The target was the transcriptional regulator SlyA from Methanobacteriaceae.

Target sequence: MEEKKLGFLIANLFNDYTNYMNSYLKEMDLTLSQTRVLLVLALNNGVSIDYLAEKANIGKSSVTKSVKILEKKGFLTKEIDPEDNRRKIVKITKKGKEIQKAALQINNEIEESIISKIGENEIKTLKEQLITLDELIKN

Starting binder: SSALLDLLRSQINDPDVVRQMAEKSGGTEAEVVRLLRFFIQLIEEDEDPDDEDSEVSRLVRFFLKMIFN

Structure prediction before any mutation:
């Protein structure tokens, strides 16, 4: 039995998680990029396109396309920044908040499922080890 | 289409490349094909699939290097 490389395990876990999320996102008629934009807005409403690109970790042109689609769906609005009229800020609507709550519940259901199988102490340890690994890879 | 997308499509359709990637990664050929299909889907569903410097493109290149090189 050959041991899989760490990178292969991480990539497959990312794929498995993405497939799990996509089964729910299809029912909400959202892409991953659109979902990421809504999640950032739920935490930081009234922000620029540049801020969204940075925090959602997606390219600026992808954010611009997602914002256009989400605005058409009624999930967000674009407004002129009252502090700098050369730029626009993006705000989430009531309808957008309802969809964002559904997306957040998917994340909670995944975490609760894992906790029920491995226990709260084990998930806490796993999170600490993932944080440590992320710091080691970044540096 | 991007050069990265063309590369991934070439790799997934070449049985010798898939076998070599399975040997390098410690996975099975089926797992490699599944992962390559996932990378192709990530790029195709990105709202700017032609941007070679997009976050998705950089992520896929990172994984290809880390796993198969």
């Amino acid at each position: 039995m050959e041991e899989k490389k760490l990178g292969f395990l991480i990539a497959n876990l990312f794929n498995d998680y993405t497939n799990y999320m996509n089964s729910y996102l299809k029912e909400m008629d959202l892409t991953l990029s659109q979902t990421r934009v809504l999640l950032v807005l739920a935490l930081n409403n009234g922000v620029s396109i540049d801020y969204l690109a940075e925090k959602a970790n997606i390219g600026k042109s992808s954010v611009t396309k997602s914002v256009k689609i989400l605005e058409k769906k009624g999930f967000l609005t674009k407004e002129i920044d009252p502090e700098d009229n050369r730029r626009k800020i993006v705000k989430i609507t009531k309808k957008g908040k309802e969809i964002q709550k559904a997306a957040l519940q998917i994340n909670n259901e995944i975490e609760e499922s894992i906790i029920s199988k491995i226990g709260e102490n084990e998930i806490k340890t796993l999170k600490e080890q993932l944080i440590t690994l992320d710091e080691l890879i970044k540096n | 289409s991007s050069a990265l997308l063309d590369l991934l499509r070439s790799q997934i359709n070449d049985p010798d490349v898939v076998r070599q990637m399975a040997e390098k990664s410690g996975g099975t050929e089926a797992e490699v094909v599944r992962l390559l299909r996932f990378f192709i889907q990530l790029i195709e569903e990105d709202e700017d699939p032609d941007d070679e410097d997009s976050e998705v493109s950089r992520l896929v290149r990172f994984f290809l290097k880390m796993i198969f090189n």

All structures and changes in binding described here came from a model's assessment of each variant's interface, and none was measured.

The first variant combined Glu31→Leu and Phe38→Trp in the binder's third helix, and was predicted to bind more weakly than the starting design, our initial reference. Glu31 had formed a salt bridge with target Lys4, which leucine cannot do. Phe38 had rested against target Phe14, Asn15 and Thr18, where tryptophan may have been too large. The model could not place this variant reliably, so both explanations were only inferences.

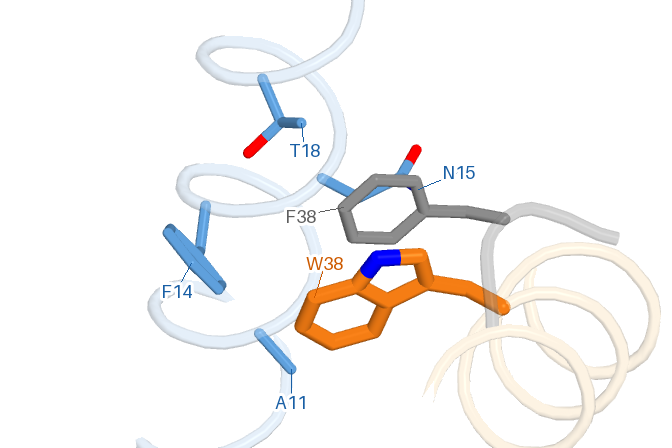
Phe38→Trp near target Ala11, Phe14, Asn15 and Thr18, with the old side chain gray, the new one orange and the target blue. These views use one predicted model apiece and draw its polar contacts as dashes; the discussion ignores those that don't recur across predictions.

With Asp48→Tyr, Phe63→Leu and Ile67→Trp, the modelled interaction got weaker. Binder Phe63 had covered target Ile10, Ala11 and Phe14, and Ile67 had met target Gly7 and Phe8. Shrinking one and enlarging the other may have spoiled this hydrophobic fit, though no dependable complex emerged to show it.

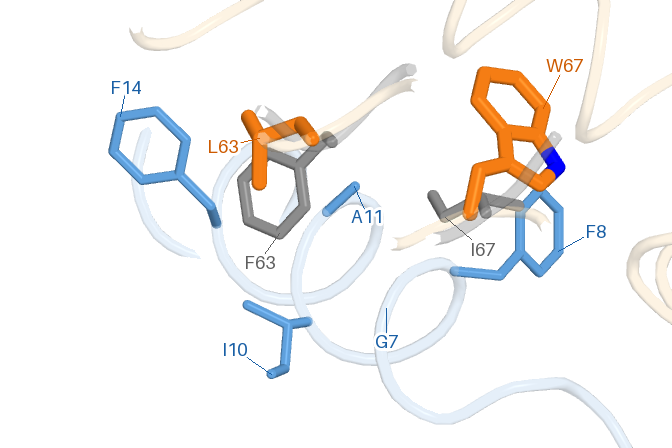
Phe63→Leu and Ile67→Trp near target Gly7, Phe8, Ile10, Ala11 and Phe14.

Arg34→His with Phe63→Arg was expected to reduce affinity, and left the binding mode uncertain. Histidine, short and mostly neutral, was a poor candidate to keep Arg34's salt bridge with target Asp16, while arginine at 63 brought a charge to a nonpolar patch.

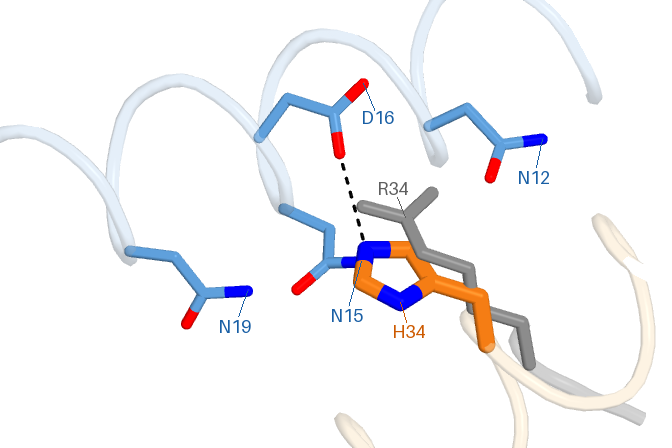
Arg34→His near target Asn12, Asn15, Asp16 and Asn19.

Next came Gly26→Asp, Gly27→Ser and Glu31→Asp, for which weaker binding was predicted, without a settled structure. The binder's loop glycines had only brushed the target's N-terminal region, but may have allowed a turn that other residues resist. Aspartate at 31 kept the charge, with less reach toward target Lys4.

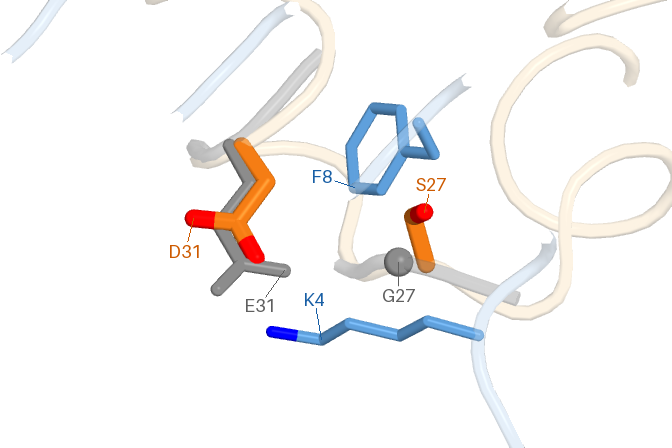
Glu31→Asp and Gly27→Ser near target Lys4 and Phe8, with the variant laid onto the earlier pose.

Ile12→Val, Glu55→Ala and Phe63→Ala together weakened the modelled interaction. Binder Ile12 had made no lasting contact, and Glu55 had leaned on target Ile58. Removing the Phe63 ring from its hydrophobic patch seemed the likeliest cause, but the variant could not be positioned with confidence.

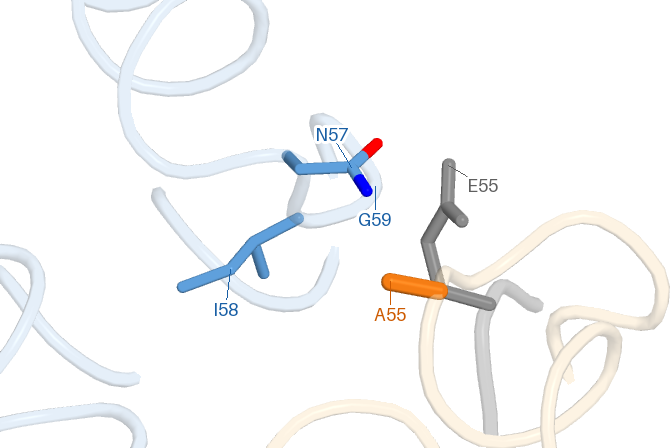
Glu55→Ala near target Asn57, Ile58 and Gly59.

The variant carrying Leu35→Trp and Asp48→Glu was expected to have lower affinity, and its placement was unreliable. Binder Leu35 had fitted against target Phe8 and Ala11, perhaps leaving no room for an indole. Asp48 had merely grazed target Ser61, Ser62 and Lys65.

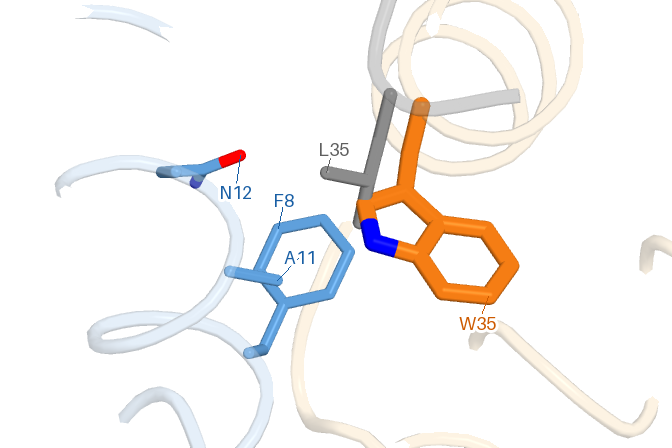
Leu35→Trp near target Phe8, Ala11 and Asn12.

Glu55→Pro and Met66→Trp, both in the binder's fourth helix, were predicted to make it bind more tightly. Methionine had reached only target Gly7, whereas tryptophan also met Leu6, Ile10 and Ile137. Glycine leaves an opening on a helix surface, and a broad ring plausibly filled it while burying the hydrophobic neighbors. This apparently outweighed losing position 55's contact with target Ile58 and binder Glu47's hydrogen bond to target Ser66, although neither substitution was tested alone. This variant became the reference.

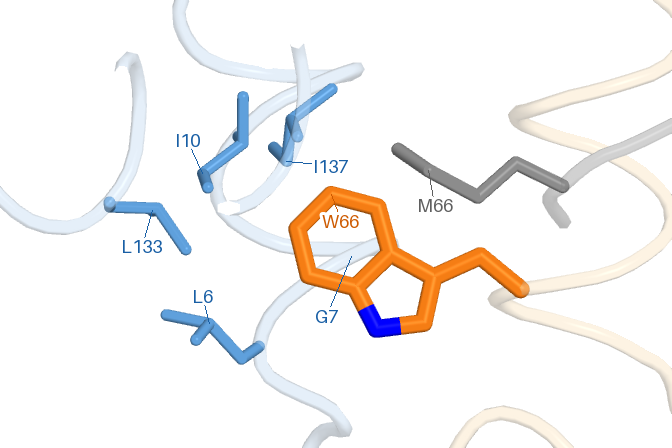
Met66→Trp near target Leu6, Gly7, Ile10, Leu133 and Ile137.

Glu47→Pro with Trp66→Met made the modelled interaction far weaker, and no credible complex remained. The reversion gave up the broad tryptophan surface, while proline may have distorted the binder loop where Glu47 had touched target Ser61.

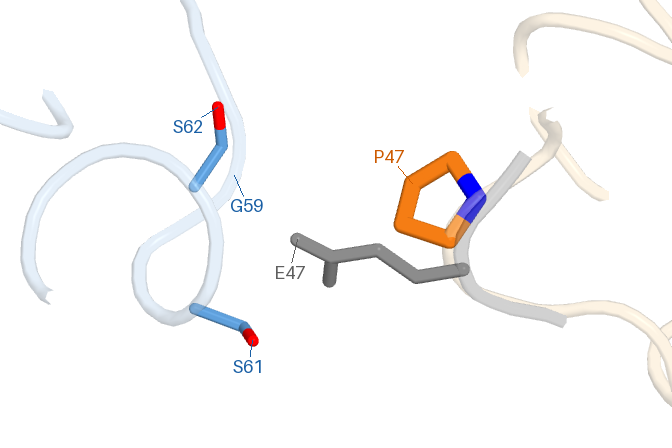
Glu47→Pro near target Gly59, Ser61 and Ser62, with the variant laid onto the earlier pose.

Glu31→Gln and Phe62→Leu were expected to reduce affinity sharply. Glutamine kept the shape but lacked the charge that had paired with target Lys4, and leucine offered less surface than binder Phe62 had presented to target Ile137. With the arrangement unresolved, either could have been responsible.

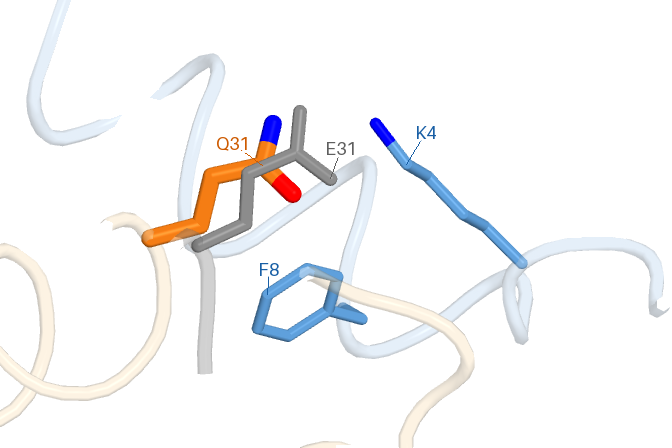
Glu31→Gln near target Lys4 and Phe8.

Pairing Glu23→Val with Phe63→Tyr led to weaker predicted binding. Tyrosine kept the contacts with target Ile10 and Ala11, and binder position 23 stayed off the interface, so the contacts did not explain the loss. A hydroxyl in nonpolar surroundings, or valine's poor fit to a helix, might have done so.

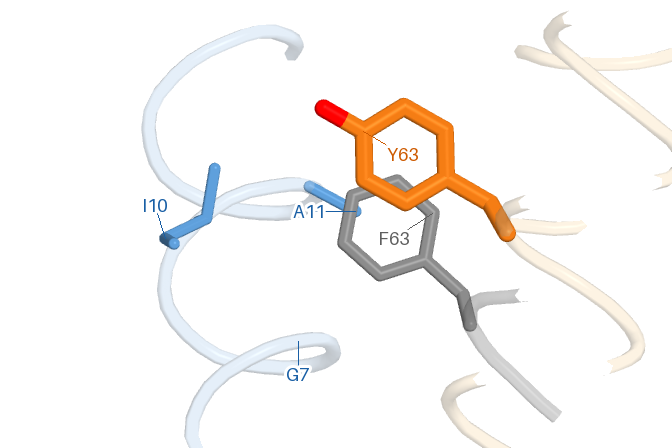
Phe63→Tyr near target Gly7, Ile10 and Ala11.

A variant with Glu31→Gln, Phe62→Val and Trp66→Leu was predicted to bind much more weakly, and had no well-defined position on the target. It removed the charge facing target Lys4 along with both binder rings that had met target Ile137, and smaller aliphatic side chains probably could not cover that surface.

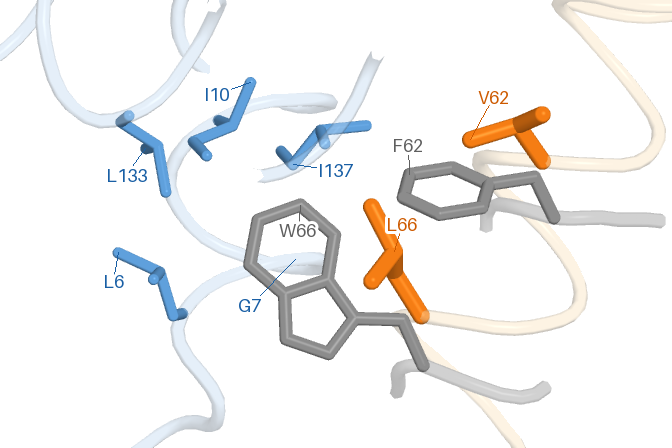
Trp66→Leu and Phe62→Val near target Leu6, Gly7, Ile10, Leu133 and Ile137.

Asn69→Glu on its own left the expected affinity about the same. At the binder's C-terminus, asparagine had made no lasting contact, and glutamate only skimmed target Lys5, apparently too loosely for the opposite charges to matter.

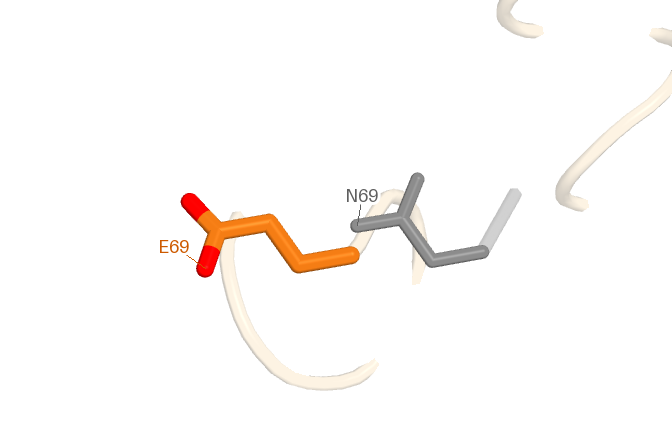
Asn69→Glu, with no target residue close enough to be drawn.

For Ala22→Leu and Arg34→Trp, the modelled interaction became much weaker and the binding mode doubtful. Tryptophan could not maintain the salt bridge to target Asp16. Binder Ala22 had not engaged the target, though a larger residue there might have crowded the binder's own fold.

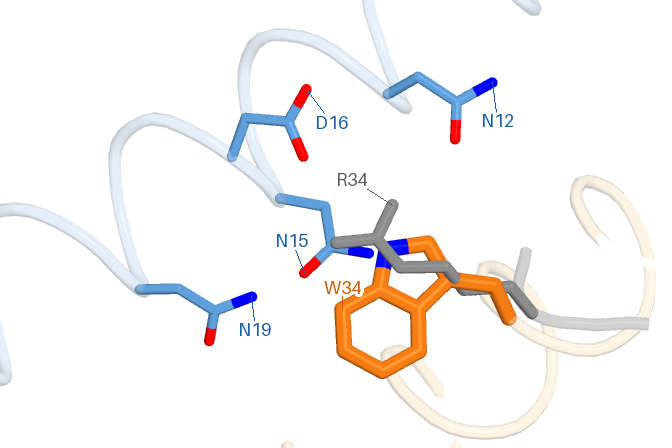
Arg34→Trp near target Asn12, Asn15, Asp16 and Asn19.

Leu42→Ala, Glu47→Gln and Ile67→Gly were expected to lower affinity. Binder Ile67 had rested on target Gly7 and Phe8 and made a backbone hydrogen bond to Lys5, whereas glycine only grazed them. Position 42 also lost its faint contact with target Phe14. A new backbone hydrogen bond from Gln47 to target Ser61, and binder Phe68 settling against target Phe8, seemingly did not compensate.

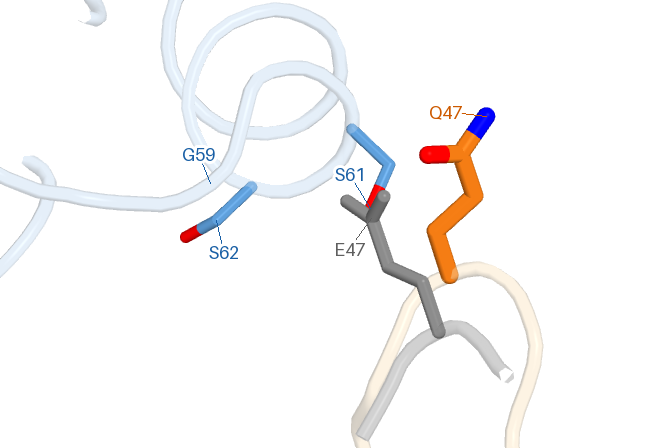
Glu47→Gln near target Gly59, Ser61 and Ser62.

With Ser25→Ala and Leu59→Asn, predicted binding was essentially unchanged. Binder residue 25 held target Lys5 through a hydrogen bond between backbones, so alanine preserved it, along with the contact to target Phe8. Binder Leu59 had only brushed target Phe14, and losing that seemed to cost little.

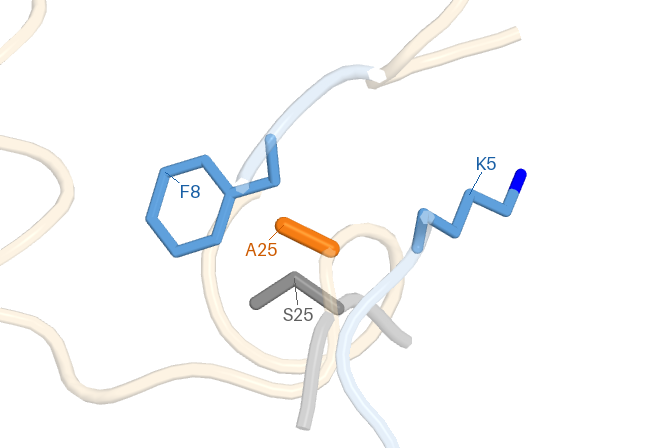
Ser25→Ala near target Lys5 and Phe8.

Ser25→Trp, Gly26→Asp and Arg34→Asn were predicted to weaken binding greatly, and the model found no trustworthy placement. Tryptophan may have obstructed the close backbone approach to target Lys5. Aspartate added negative charge near target Glu3, and asparagine removed the positive partner of target Asp16.

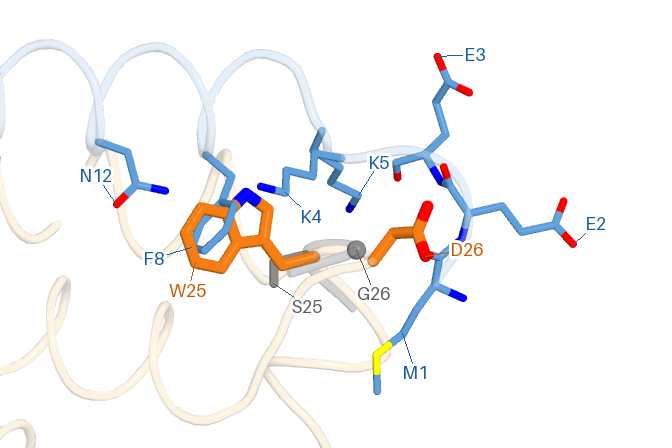
Ser25→Trp and Gly26→Asp near target Glu3, Lys4, Lys5 and Phe8, with the variant laid onto the earlier pose.

Leu59→Pro made little difference to the modelled interaction. The light touch on target Phe14 disappeared, while binder Phe68 came against target Phe8. Tolerance of both asparagine and proline suggested that position 59 contributed little.

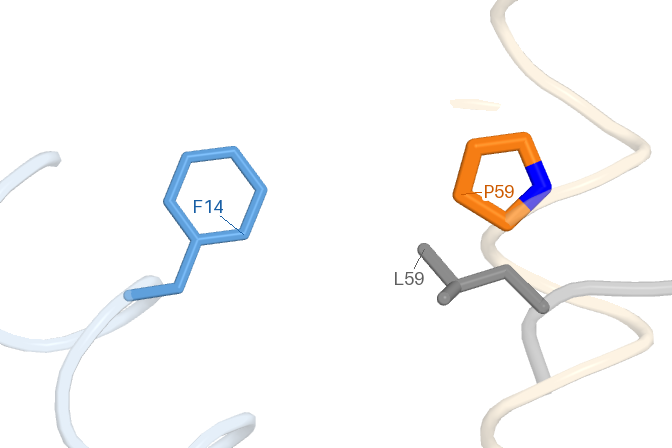
Leu59→Pro near target Phe14.

Pro49→Arg was expected to enhance affinity. Neither residue made lasting contact with the target, but neighboring binder Asp48 now lay against target Gly59 and hydrogen-bonded to the backbone of Ser61 and Ser62. Those serines sit near the start of a helix, where free backbone amides suit a carboxylate. Removing proline probably let the loop bring Asp48 there. This variant became the reference.

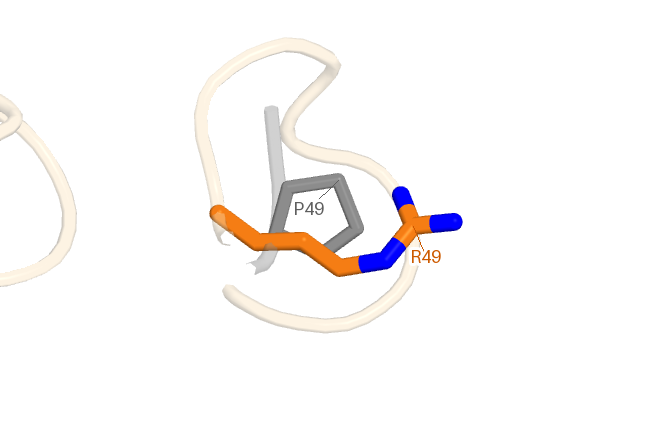
Pro49→Arg, with the old binder laid onto the new pose and no target residue close enough to be drawn.

Val17→Ala, Asp53→Asn and Asn69→Glu were predicted to tighten binding, and were carried forward. None of these binder positions held a steady contact before or after, so the contacts offered no explanation. Asn69→Glu had earlier been neutral alone, but its share here was unknown.

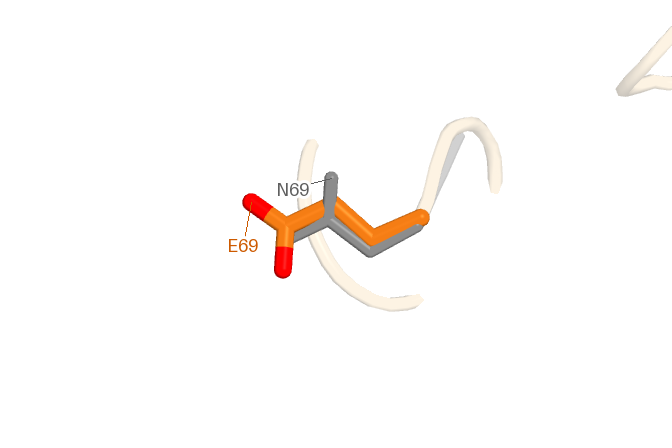
Asn69→Glu in this variant, with no target residue close enough to be drawn.

That variant was the best overall, with a confidently modelled interface and far tighter predicted binding than the start. It carried Val17→Ala, Pro49→Arg, Asp53→Asn, Glu55→Pro, Met66→Trp and Asn69→Glu. In this complex, binder Pro55 rested on target Asn57, Ile58 and Gly59, and binder Glu47 formed a salt bridge with target Lys65.

Final binder: SSALLDLLRSQINDPDAVRQMAEKSGGTEAEVVRLLRFFIQLIEEDEDRDDENSPVSRLVRFFLKWIFE

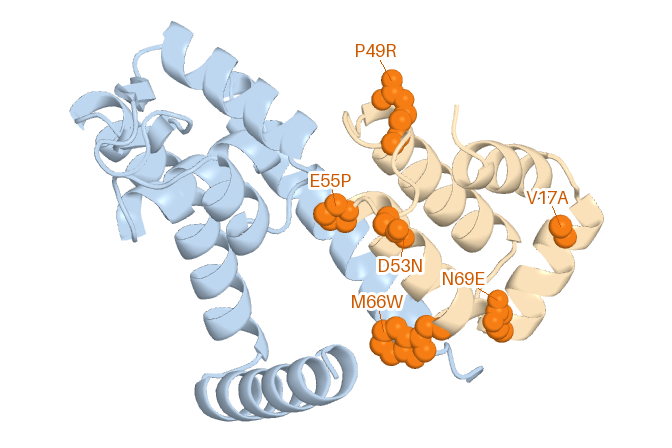
The whole final complex, with the target pale blue, the binder pale orange and side chains that differ from the start as orange spheres.

The predictions favored hydrophobic coverage of the target helix running from Leu6 to Thr18, together with nearby Ile137. On the binder, that meant a broad tryptophan at 66, phenylalanines at 38, 62 and 63, and aliphatic side chains at 32, 35 and 67. Around this core, they favored Glu31 facing target Lys4, Arg34 facing target Asp16, and a small residue at 25 whose backbone could reach target Lys5. They also favored an acidic loop, with Glu47 near target Lys65 and Asp48 free to engage target Ser61 and Ser62.

Binder position 59 was forgiving. The changes to avoid were shrinking the aromatic residues, stripping the side chain from 67, disrupting the salt bridges, and adding bulk at 25, 35 or 38. Since these came in combination with other substitutions, each warning remained an inference.